Student: The target is the ribosomal silencing factor RsfS from an unclassified Elusimicrobiota bacterium: MRAGPSFFRKAAVAAARGASAKKADGILVFDLTRSQGSVADYVCVMSGNSSVHLRALREAVEEELDRLELSPVHRDGMGSARWSVLDYGGLMVHILRDEDRDFYSLERLWGDARTVSWKAPRKTGRAGKK

The starting antibody Fv is: VH: EVQLVESGGGVVQPGGSLRLSCAASGFTFSQYNMHWVRQAPGKGLEWVSVIGYKSGRTYYADSVKGRFSISRDDSKNSLYLQMNSLRTEDTALYYCAKMEPLPSSKSSFVSVALDVWGQGTTVTVSS VL: QSVLTQPPSASGTPGQRVTISCSGSSSLIGGNPVNWYQQLPGTAPKLLIYSDSDRPSGVPDRFSGSKSGTSASLAISGLQSEDEADYYCAAVDSSHRFVFGGGTKLTVL

Structure prediction before any mutation:
């Protein structure tokens, strides 16, 4: 069953939060639902500093999206140690090294798209009773 | 209306130096990786160097590494190539080119291409 | 040492279909998107095909690209006299270097 854009927004946020827990660098979620000619509804971009780190990020994203019953199609751009693209249809997740992210200009590619806020709202805990 | 205009070419003896310039207009220069590509008379295209916009990382062809230095000045929308220890095989038309990230219509992967080129400036190294 | 190999020349008559090949290592062509550039006589190169088979705006659909294994191919259908040019394949290697093929001179007879 094909989900709509609102479901993939939820998926993008879950992926971002899972990656944040593993200390991903520069997590951005781009909203392409209003963009001309977009293949996906959302794109999530993140980077890491080593092949071990990139693997941990990929595993964290896959684990979060498994909880939403989403299975990816894995793609490698420059080999799995440098750049992974996880294709979920309405969501695309790019996980790569900082220098490849810089060279391929990924943030500029979607620079006209709006971003999605993915951090959890802080609870307004009150110390007082009453 | 994107334009790239190279200058600074000329005739120089082997062992000499030249500094090429490339003036950019019609786009936000500071947001693009920039390249030099050369073409010897009657020969094919040979990539020379790239400079990144964010980190300023540079990469060079093996044929010029250690002799050429790419740089940029974003406040002047200008790209430069300092060429030292010139050899006769460096004789070529030198182009500057802008790199564009391009998503595929058929895959999730993003590629890059040199989408805008200048007219080139001629460097002749002869004794 | 990354190398892209093209035939040095190709020819055809108006209306024919011509194919220009580009071969390289599996790590270069198999793993990386291939671009094609057209260089008309006396002019700067122009991007013709990117990401193996995608056309920029303004490039006629009689130009097509494909890739299989370690070989990429540019096809020109409905050959016209203005297609007489040099054609270069290109890819970016794992060290962030652009690699150009040697070029193919297309003659329209």
């Amino acid at each position: 069953m094909r989900a709509g854009p609102s479901f993939f927004r939820k998926a993008a946020v879950a992926a971002a939060r899972g990656a944040s827990a593993k200390k991903a660098d520069g997590i951005l979620v781009f909203d392409l639902t209003r963009s001309q000619g977009s293949v996906a509804d959302y794109v999530c971009v993140m980077s890491g500093n080593s092949s071990v780190h990139l693997r941990a990020l990929r595993e964290a994203v896959e684990e979060e999206l498994d909880r939403l019953e989403l299975s990816p199609v894995h793609r490698d751009g420059m080999g799995s140690a440098r750049w992974s693209v996880l294709d979920y249809g309405g969501l695309m997740v790019h996980i790569l090294r900082d220098e490849d992210r810089d060279f391929y200009s990924l943030e500029r590619l979607w620079g006209d798209a709006r971003t999605v806020s993915w951090k959890a709202p802080r609870k307004t805990g009150r110390a007082g009773k009453k | 209306e994107v334009q790239l205009v190279e200058s600074g070419g000329g005739v120089v003896q082997p062992g000499g130096s030249l500094r090429l310039s490339c003036a950019a207009s019609g786009f936000t220069f500071s947001q693009y990786n920039m390249h030099w590509v050369r073409q010897a008379p009657g020969k094919g295209l040979e990539w020379v160097s790239v400079i990144g916009y964010k980190s300023g990382r540079t990469y060079y062809a093996d044929s010029v590494k250690g002799r050429f230095s790419i740089s940029r000045d974003d406040s002047k929308n200008s790209l430069y190539l300092q060429m030292n220890s010139l050899r006769t095989e460096d004789t070529a038309l030198y182009y500057c080119a802008k790199m564009e990230p391009l998503p595929s219509s058929k895959s999730s992967f993003v590629s890059v291409a040199l989408d805008v080129w200048g007219q080139g400036t001629t460097v002749t190294v002869s004794s | 040492q990354s190398v892209l190999t093209q035939p040095p020349s190709a020819s055809g008559t108006p209306g024919q279909r011509v194919t220009i090949s580009c071969s390289g290592s599996s790590s270069l062509i198999g793993g990386n998107p291939v671009n094609w550039y057209q260089q008309l006589p006396g002019t700067a190169p122009k991007l013709l095909i990117y990401s193996d088979s995608d056309r920029p705006s303004g490039v006629p659909d009689r130009f097509s690209g494909s890739k299989s294994g370690t070989s990429a191919s540019l096809a020109i259908s409905g050959l016209q006299s203005e297609d007489e040019a040099d054609y270069y394949c290109a890819a970016v290697d794992s060290s962030h270097r652009f690699v150009f093929g040697g070029g193919t001179k297309l003659t329209v007879l």

Where do they meet?

Tutor: On a helical stretch of the target from E99 to L109, and on neighbouring strands carrying D76, W83 and V85. Antibody residues are marked HC or LC and numbered sequentially along each chain; unmarked residues are the target's. All structures and binding effects here are computed, not measured.

Student: Quick sanity check on HC S108→Y with LC H96→F: gain, loss, or wash?

Tutor: A predicted wash. In CDR-H3, serine touches only M92, while tyrosine also reaches H74 and V85 and hydrogen-bonds to D87. In CDR-L3, phenylalanine gives up histidine's hydrogen bond to D100 and adds contact with Y104. The wider reach brings no net benefit, so the parent sequence stays.

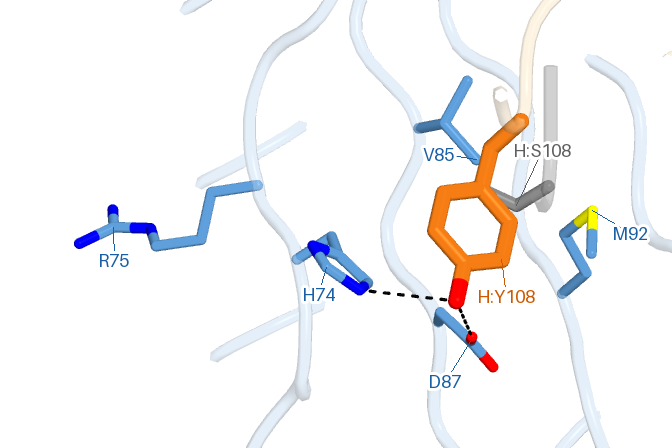
HC S108→Y near H74, V85, D87 and M92, with the old side chain gray, the new one orange and target residues blue. In every panel, a dashed line is a polar contact in that particular model; the text counts only contacts that most of the models share.

Student: Say whether HC P101→L with HC F109→Y raises binding.

Tutor: It doesn't; predicted binding falls. Both sit in CDR-H3. Leucine keeps L109 but trades S105 and R108 for Y104 and L106. Tyrosine loses phenylalanine's contacts with G77 and W83 and only grazes M78. That lost aromatic packing may be the cost, though either substitution could contribute.

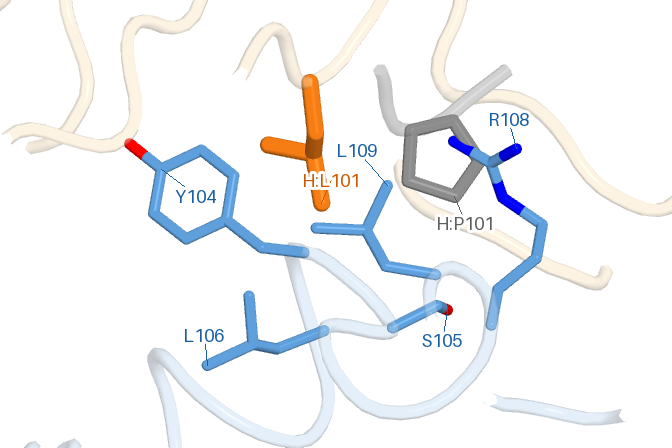
HC P101→L beside Y104, S105, L106, R108 and L109.

Student: Assuming the HC K54→R, LC G31→V mutant were built, would it beat the parent sequence?

Tutor: Probably not; they're predicted to be even. Arginine in CDR-H2 keeps lysine's salt bridge to E107 and adds one to D102, while LC position 31, in CDR-L1, makes no lasting contact either way. Perhaps D102, already paired with HC R57, has little use for another positive charge.

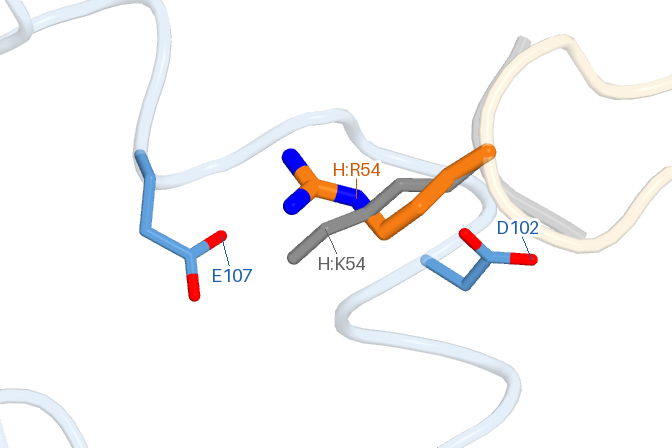
HC K54→R with D102 and E107.

Student: HC P103→F with LC G31→E: gain, loss, or wash?

Tutor: A wash in the model. The CDR-H3 phenylalanine keeps proline's contact with L109 and adds W110, while the glutamate merely brushes M78 and G79. There seems to be room for both, but neither is kept.

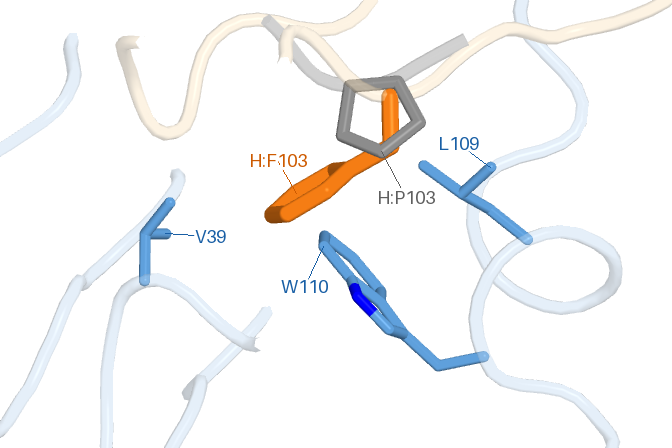
HC P103→F near V39, L109 and W110.

Student: Does HC Y53→L with HC K54→Y raise binding?

Tutor: It doesn't; it's predicted to lower it. HC position 53 only skims the target before and after. The new tyrosine rests against D102, but lysine's salt bridge to E107 is gone. Since arginine is tolerated there, losing the positive charge is a plausible cause.

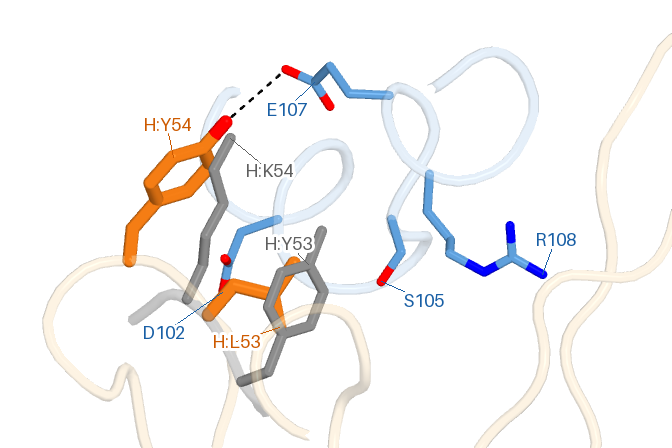
HC Y53→L and HC K54→Y beside D102, S105, E107 and R108.

Student: Would a mutant with HC V110→P and LC H96→F beat the parent sequence?

Tutor: Most likely, yes, going by the prediction. Valine in CDR-H3 touches only L109; proline reaches W83 and L106 too, and may stiffen the loop against this hydrophobic patch. Phenylalanine again drops the D100 hydrogen bond but stays against E99, D100 and F103. Its earlier pairing was neutral, which hints at the proline without isolating it. Both enter the parent sequence.

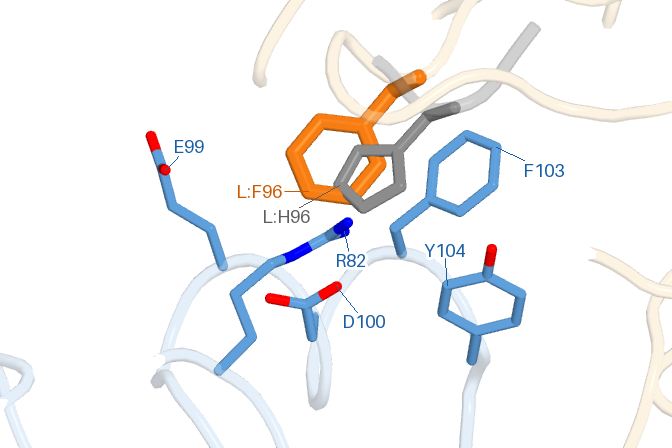
LC H96→F among R82, E99, D100, F103 and Y104.

Student: Quick check on HC G52→N with HC P101→V: gain, loss, or wash?

Tutor: A predicted gain. Glycine in CDR-H2 has no stable contact, whereas asparagine hydrogen-bonds to D102 and lies against F103. HC P101, which in this parent sequence rests on S105, becomes a valine against R108 and L109, and HC E100 regains a salt bridge to R108. Filling a gap and improving nonpolar packing could both help, and both substitutions carry forward.

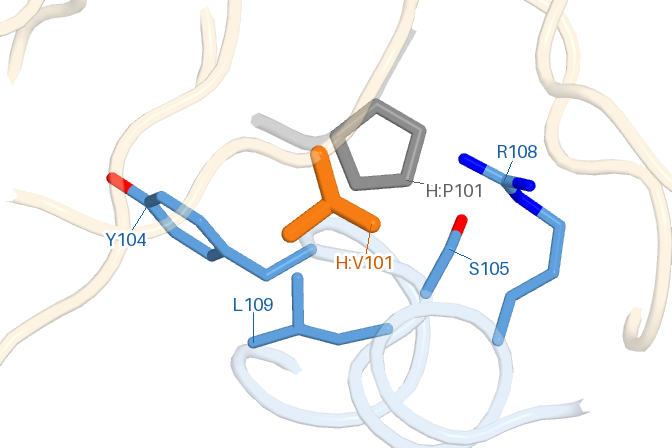
HC P101→V beside Y104, S105, R108 and L109.

Student: Say whether HC F109→L with HC P110→Q raises binding.

Tutor: It doesn't; predicted binding drops sharply. Leucine keeps W83 and V85 but loses the ring's contacts with D76 and G77. Glutamine touches the same residues as proline, yet puts a flexible, polar side chain on a greasy patch. Either change could loosen the loop's fit.

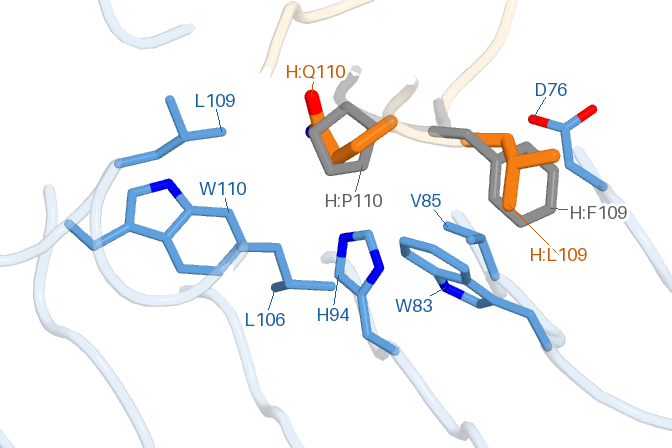
HC F109→L and HC P110→Q near D76, W83, V85, L106 and L109.

Student: Assuming HC V101→P with LC F96→H were built, would it beat the parent sequence?

Tutor: Probably not; it's predicted to fall short. These reversions restore histidine's hydrogen bond to D100, but HC position 101 loses R108, as does HC E100. So at least one of HC V101 and LC F96 appears to earn its place.

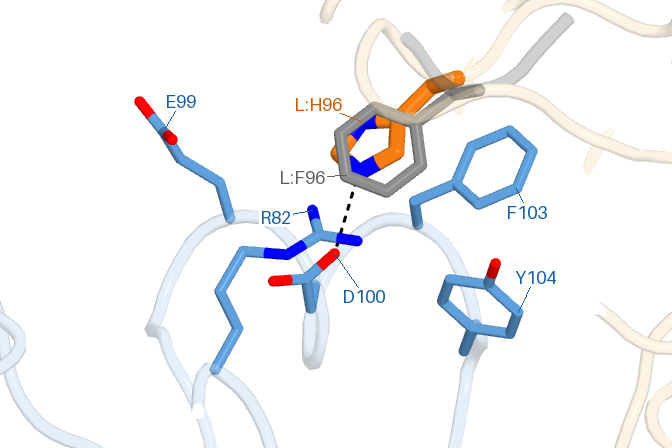
LC F96→H among R82, E99, D100, F103 and Y104.

Student: HC M99→I with HC F109→Y: gain, loss, or wash?

Tutor: A large predicted loss. Methionine in CDR-H3 presses against F103, which the shorter, branched isoleucine hardly reaches. Tyrosine keeps phenylalanine's contacts and adds hydrogen bonds to the backbone of D76, G77 and W83, but the HC K54 bridge to E107 disappears. Evidently the new bonds don't make up for what is lost.

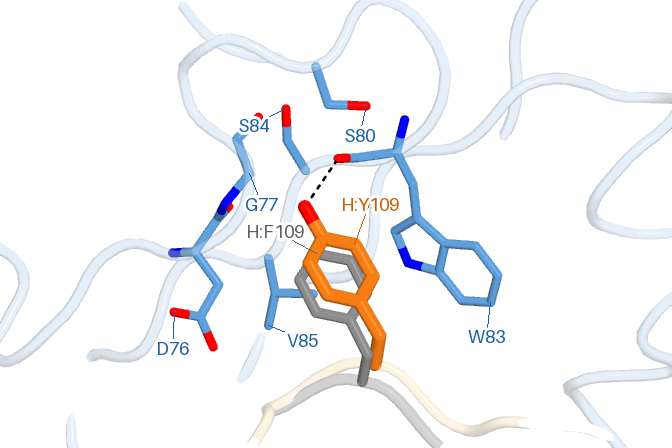
HC F109→Y near D76, G77, W83 and V85.

Student: Does HC P110→L with HC V112→I raise binding?

Tutor: It doesn't; the model puts it far lower. Leucine keeps W83 and L109 but loses L106. Isoleucine, also in CDR-H3, adds F103 to valine's contact with Y104. Elsewhere, the HC K54 bridge to E107 and the HC V101 contact with R108 vanish. Both mutants that replace this proline fare badly, suggesting its shape matters, though each carries a second substitution.

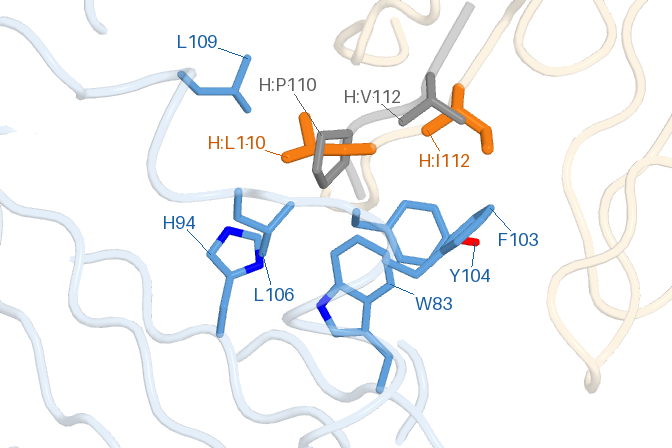
HC P110→L and HC V112→I near W83, F103, Y104, L106 and L109.

Student: Would HC Y59→L with LC F96→W beat the parent sequence?

Tutor: Probably not; it's expected to fall far short. The CDR-H2 tyrosine only grazes F103, and leucine makes no lasting contact. Tryptophan keeps phenylalanine's partners and hydrogen-bonds to D100. However, HC N52 loses its side-chain bond to D102, and HC Y32 its bond to R108, so the bigger ring or the missing tyrosine may shift the fit.

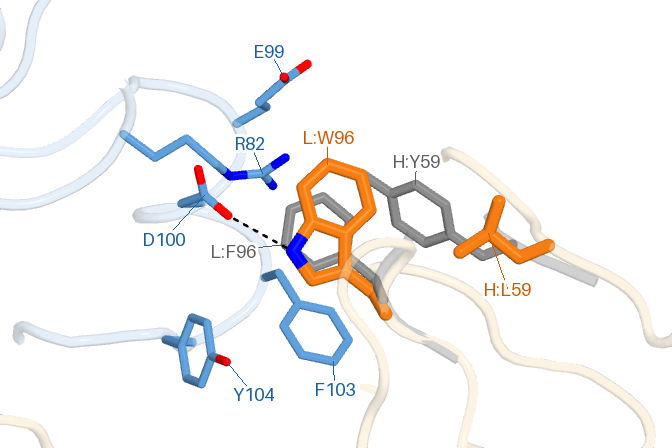
HC Y59→L and LC F96→W near E99, D100, F103 and Y104.

Student: Sanity check on HC N52→R with HC P103→V: gain, loss, or wash?

Tutor: A heavy loss, as predicted. Arginine forms a salt bridge with D102 and bonds to the E99 backbone, while valine keeps proline's contact with L109. Meanwhile HC K54 loses E107 and HC V101 loses R108. Crowding positive charges into CDR-H2, or relaxing CDR-H3, might be responsible.

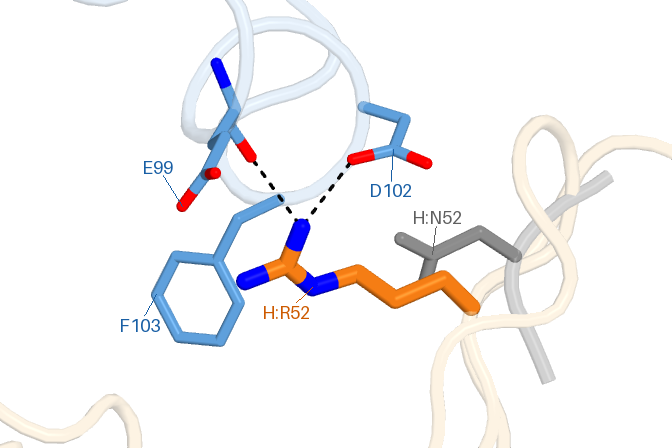
HC N52→R with E99, D102 and F103.

Student: Say whether HC N52→F with HC L102→M raises binding.

Tutor: It doesn't; predicted binding is flat. Phenylalanine covers D102 and F103 without asparagine's hydrogen bond, and methionine in CDR-H3 skims L109 just as leucine does. Packing can apparently stand in for that bond, so bulk alone is unlikely to explain the arginine mutant. The parent sequence is unchanged.

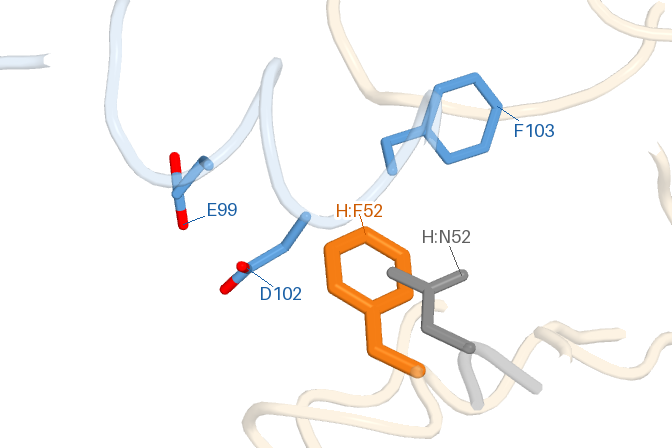
HC N52→F with E99, D102 and F103.

Student: Assuming HC M99→I with HC F109→W were built, would it beat the parent sequence?

Tutor: Probably not; it's predicted to trail by a wide margin. Isoleucine loses F103 altogether, and tryptophan trades V85 for M78. Both isoleucine mutants do badly, which casts suspicion on losing methionine, but both also replace HC F109.

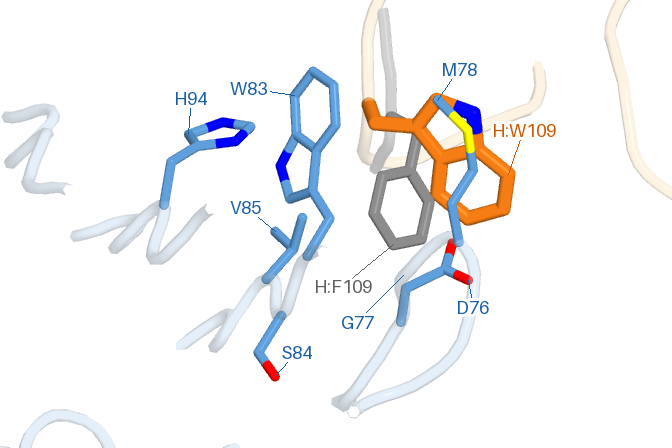
HC F109→W near D76, G77, M78, W83 and V85.

Student: HC Y53→F with LC G31→K: gain, loss, or wash?

Tutor: A gain in the model, and both join the parent sequence. Phenylalanine rests on S105 as tyrosine does, and lysine has no stable target contact. HC Y32 even loses its hydrogen bond to R108, and HC P110 its contact with L106. The contacts don't explain this improvement.

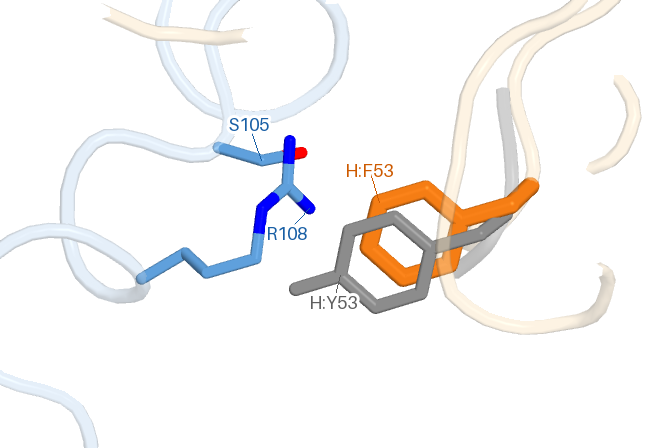
HC Y53→F beside S105 and R108.

Student: Does HC S55→F with HC E100→L raise binding?

Tutor: It doesn't; predicted binding falls steeply. The CDR-H2 serine hydrogen-bonds to D102 through both backbone and side chain, whereas phenylalanine only leans on it. The CDR-H3 leucine loses glutamate's salt bridge to R108 and finds no replacement. Two charged target residues lose polar partners, which likely accounts for the drop.

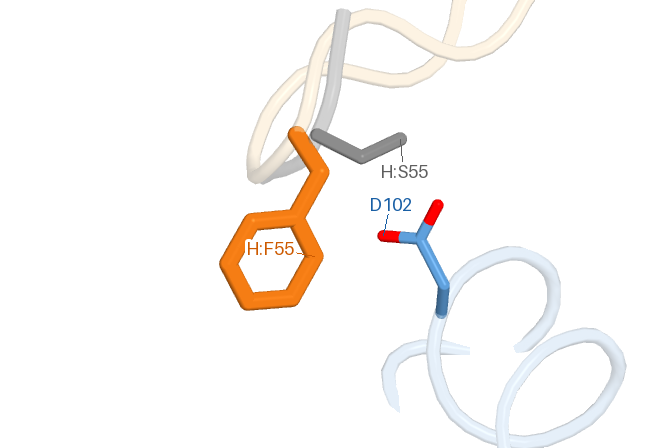
HC S55→F beside D102.

Student: Which design comes out best overall?

Tutor: The one with HC G52→N, HC Y53→F, HC P101→V, HC V110→P, LC G31→K and LC H96→F. It has a confidently modelled interface and is predicted to bind far better than the start: VH: EVQLVESGGGVVQPGGSLRLSCAASGFTFSQYNMHWVRQAPGKGLEWVSVINFKSGRTYYADSVKGRFSISRDDSKNSLYLQMNSLRTEDTALYYCAKMEVLPSSKSSFPSVALDVWGQGTTVTVSS VL: QSVLTQPPSASGTPGQRVTISCSGSSSLIGKNPVNWYQQLPGTAPKLLIYSDSDRPSGVPDRFSGSKSGTSASLAISGLQSEDEADYYCAAVDSSFRFVFGGGTKLTVL

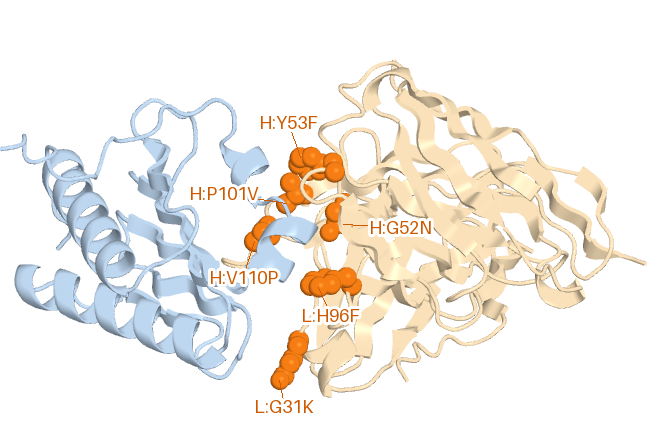
The final complex, with the target pale blue, the antibody pale orange and side chains that differ from the start as orange spheres.

Student: So what does this target want from a binder?

Tutor: The predictions favor nonpolar packing flanked by matched polar partners, though paired substitutions leave individual credit uncertain. Surround F103 with HC M99 and LC F96. Cover W83, V85 and L109 with phenylalanine at HC 109, proline at HC 110 and a compact valine at HC 101. Give E107 a positive partner at HC 54, R108 a negative one at HC 100, and D102 a small hydrogen-bonding one at HC 55, with asparagine or phenylalanine at HC 52.

They disfavor swapping those charged or polar partners for hydrophobic ones, replacing HC M99, HC F109 or HC P110, and bringing in arginine at HC 52 or tryptophan at LC 96. An extra hydrogen bond or salt bridge is not expected to pay if the existing fit is disturbed.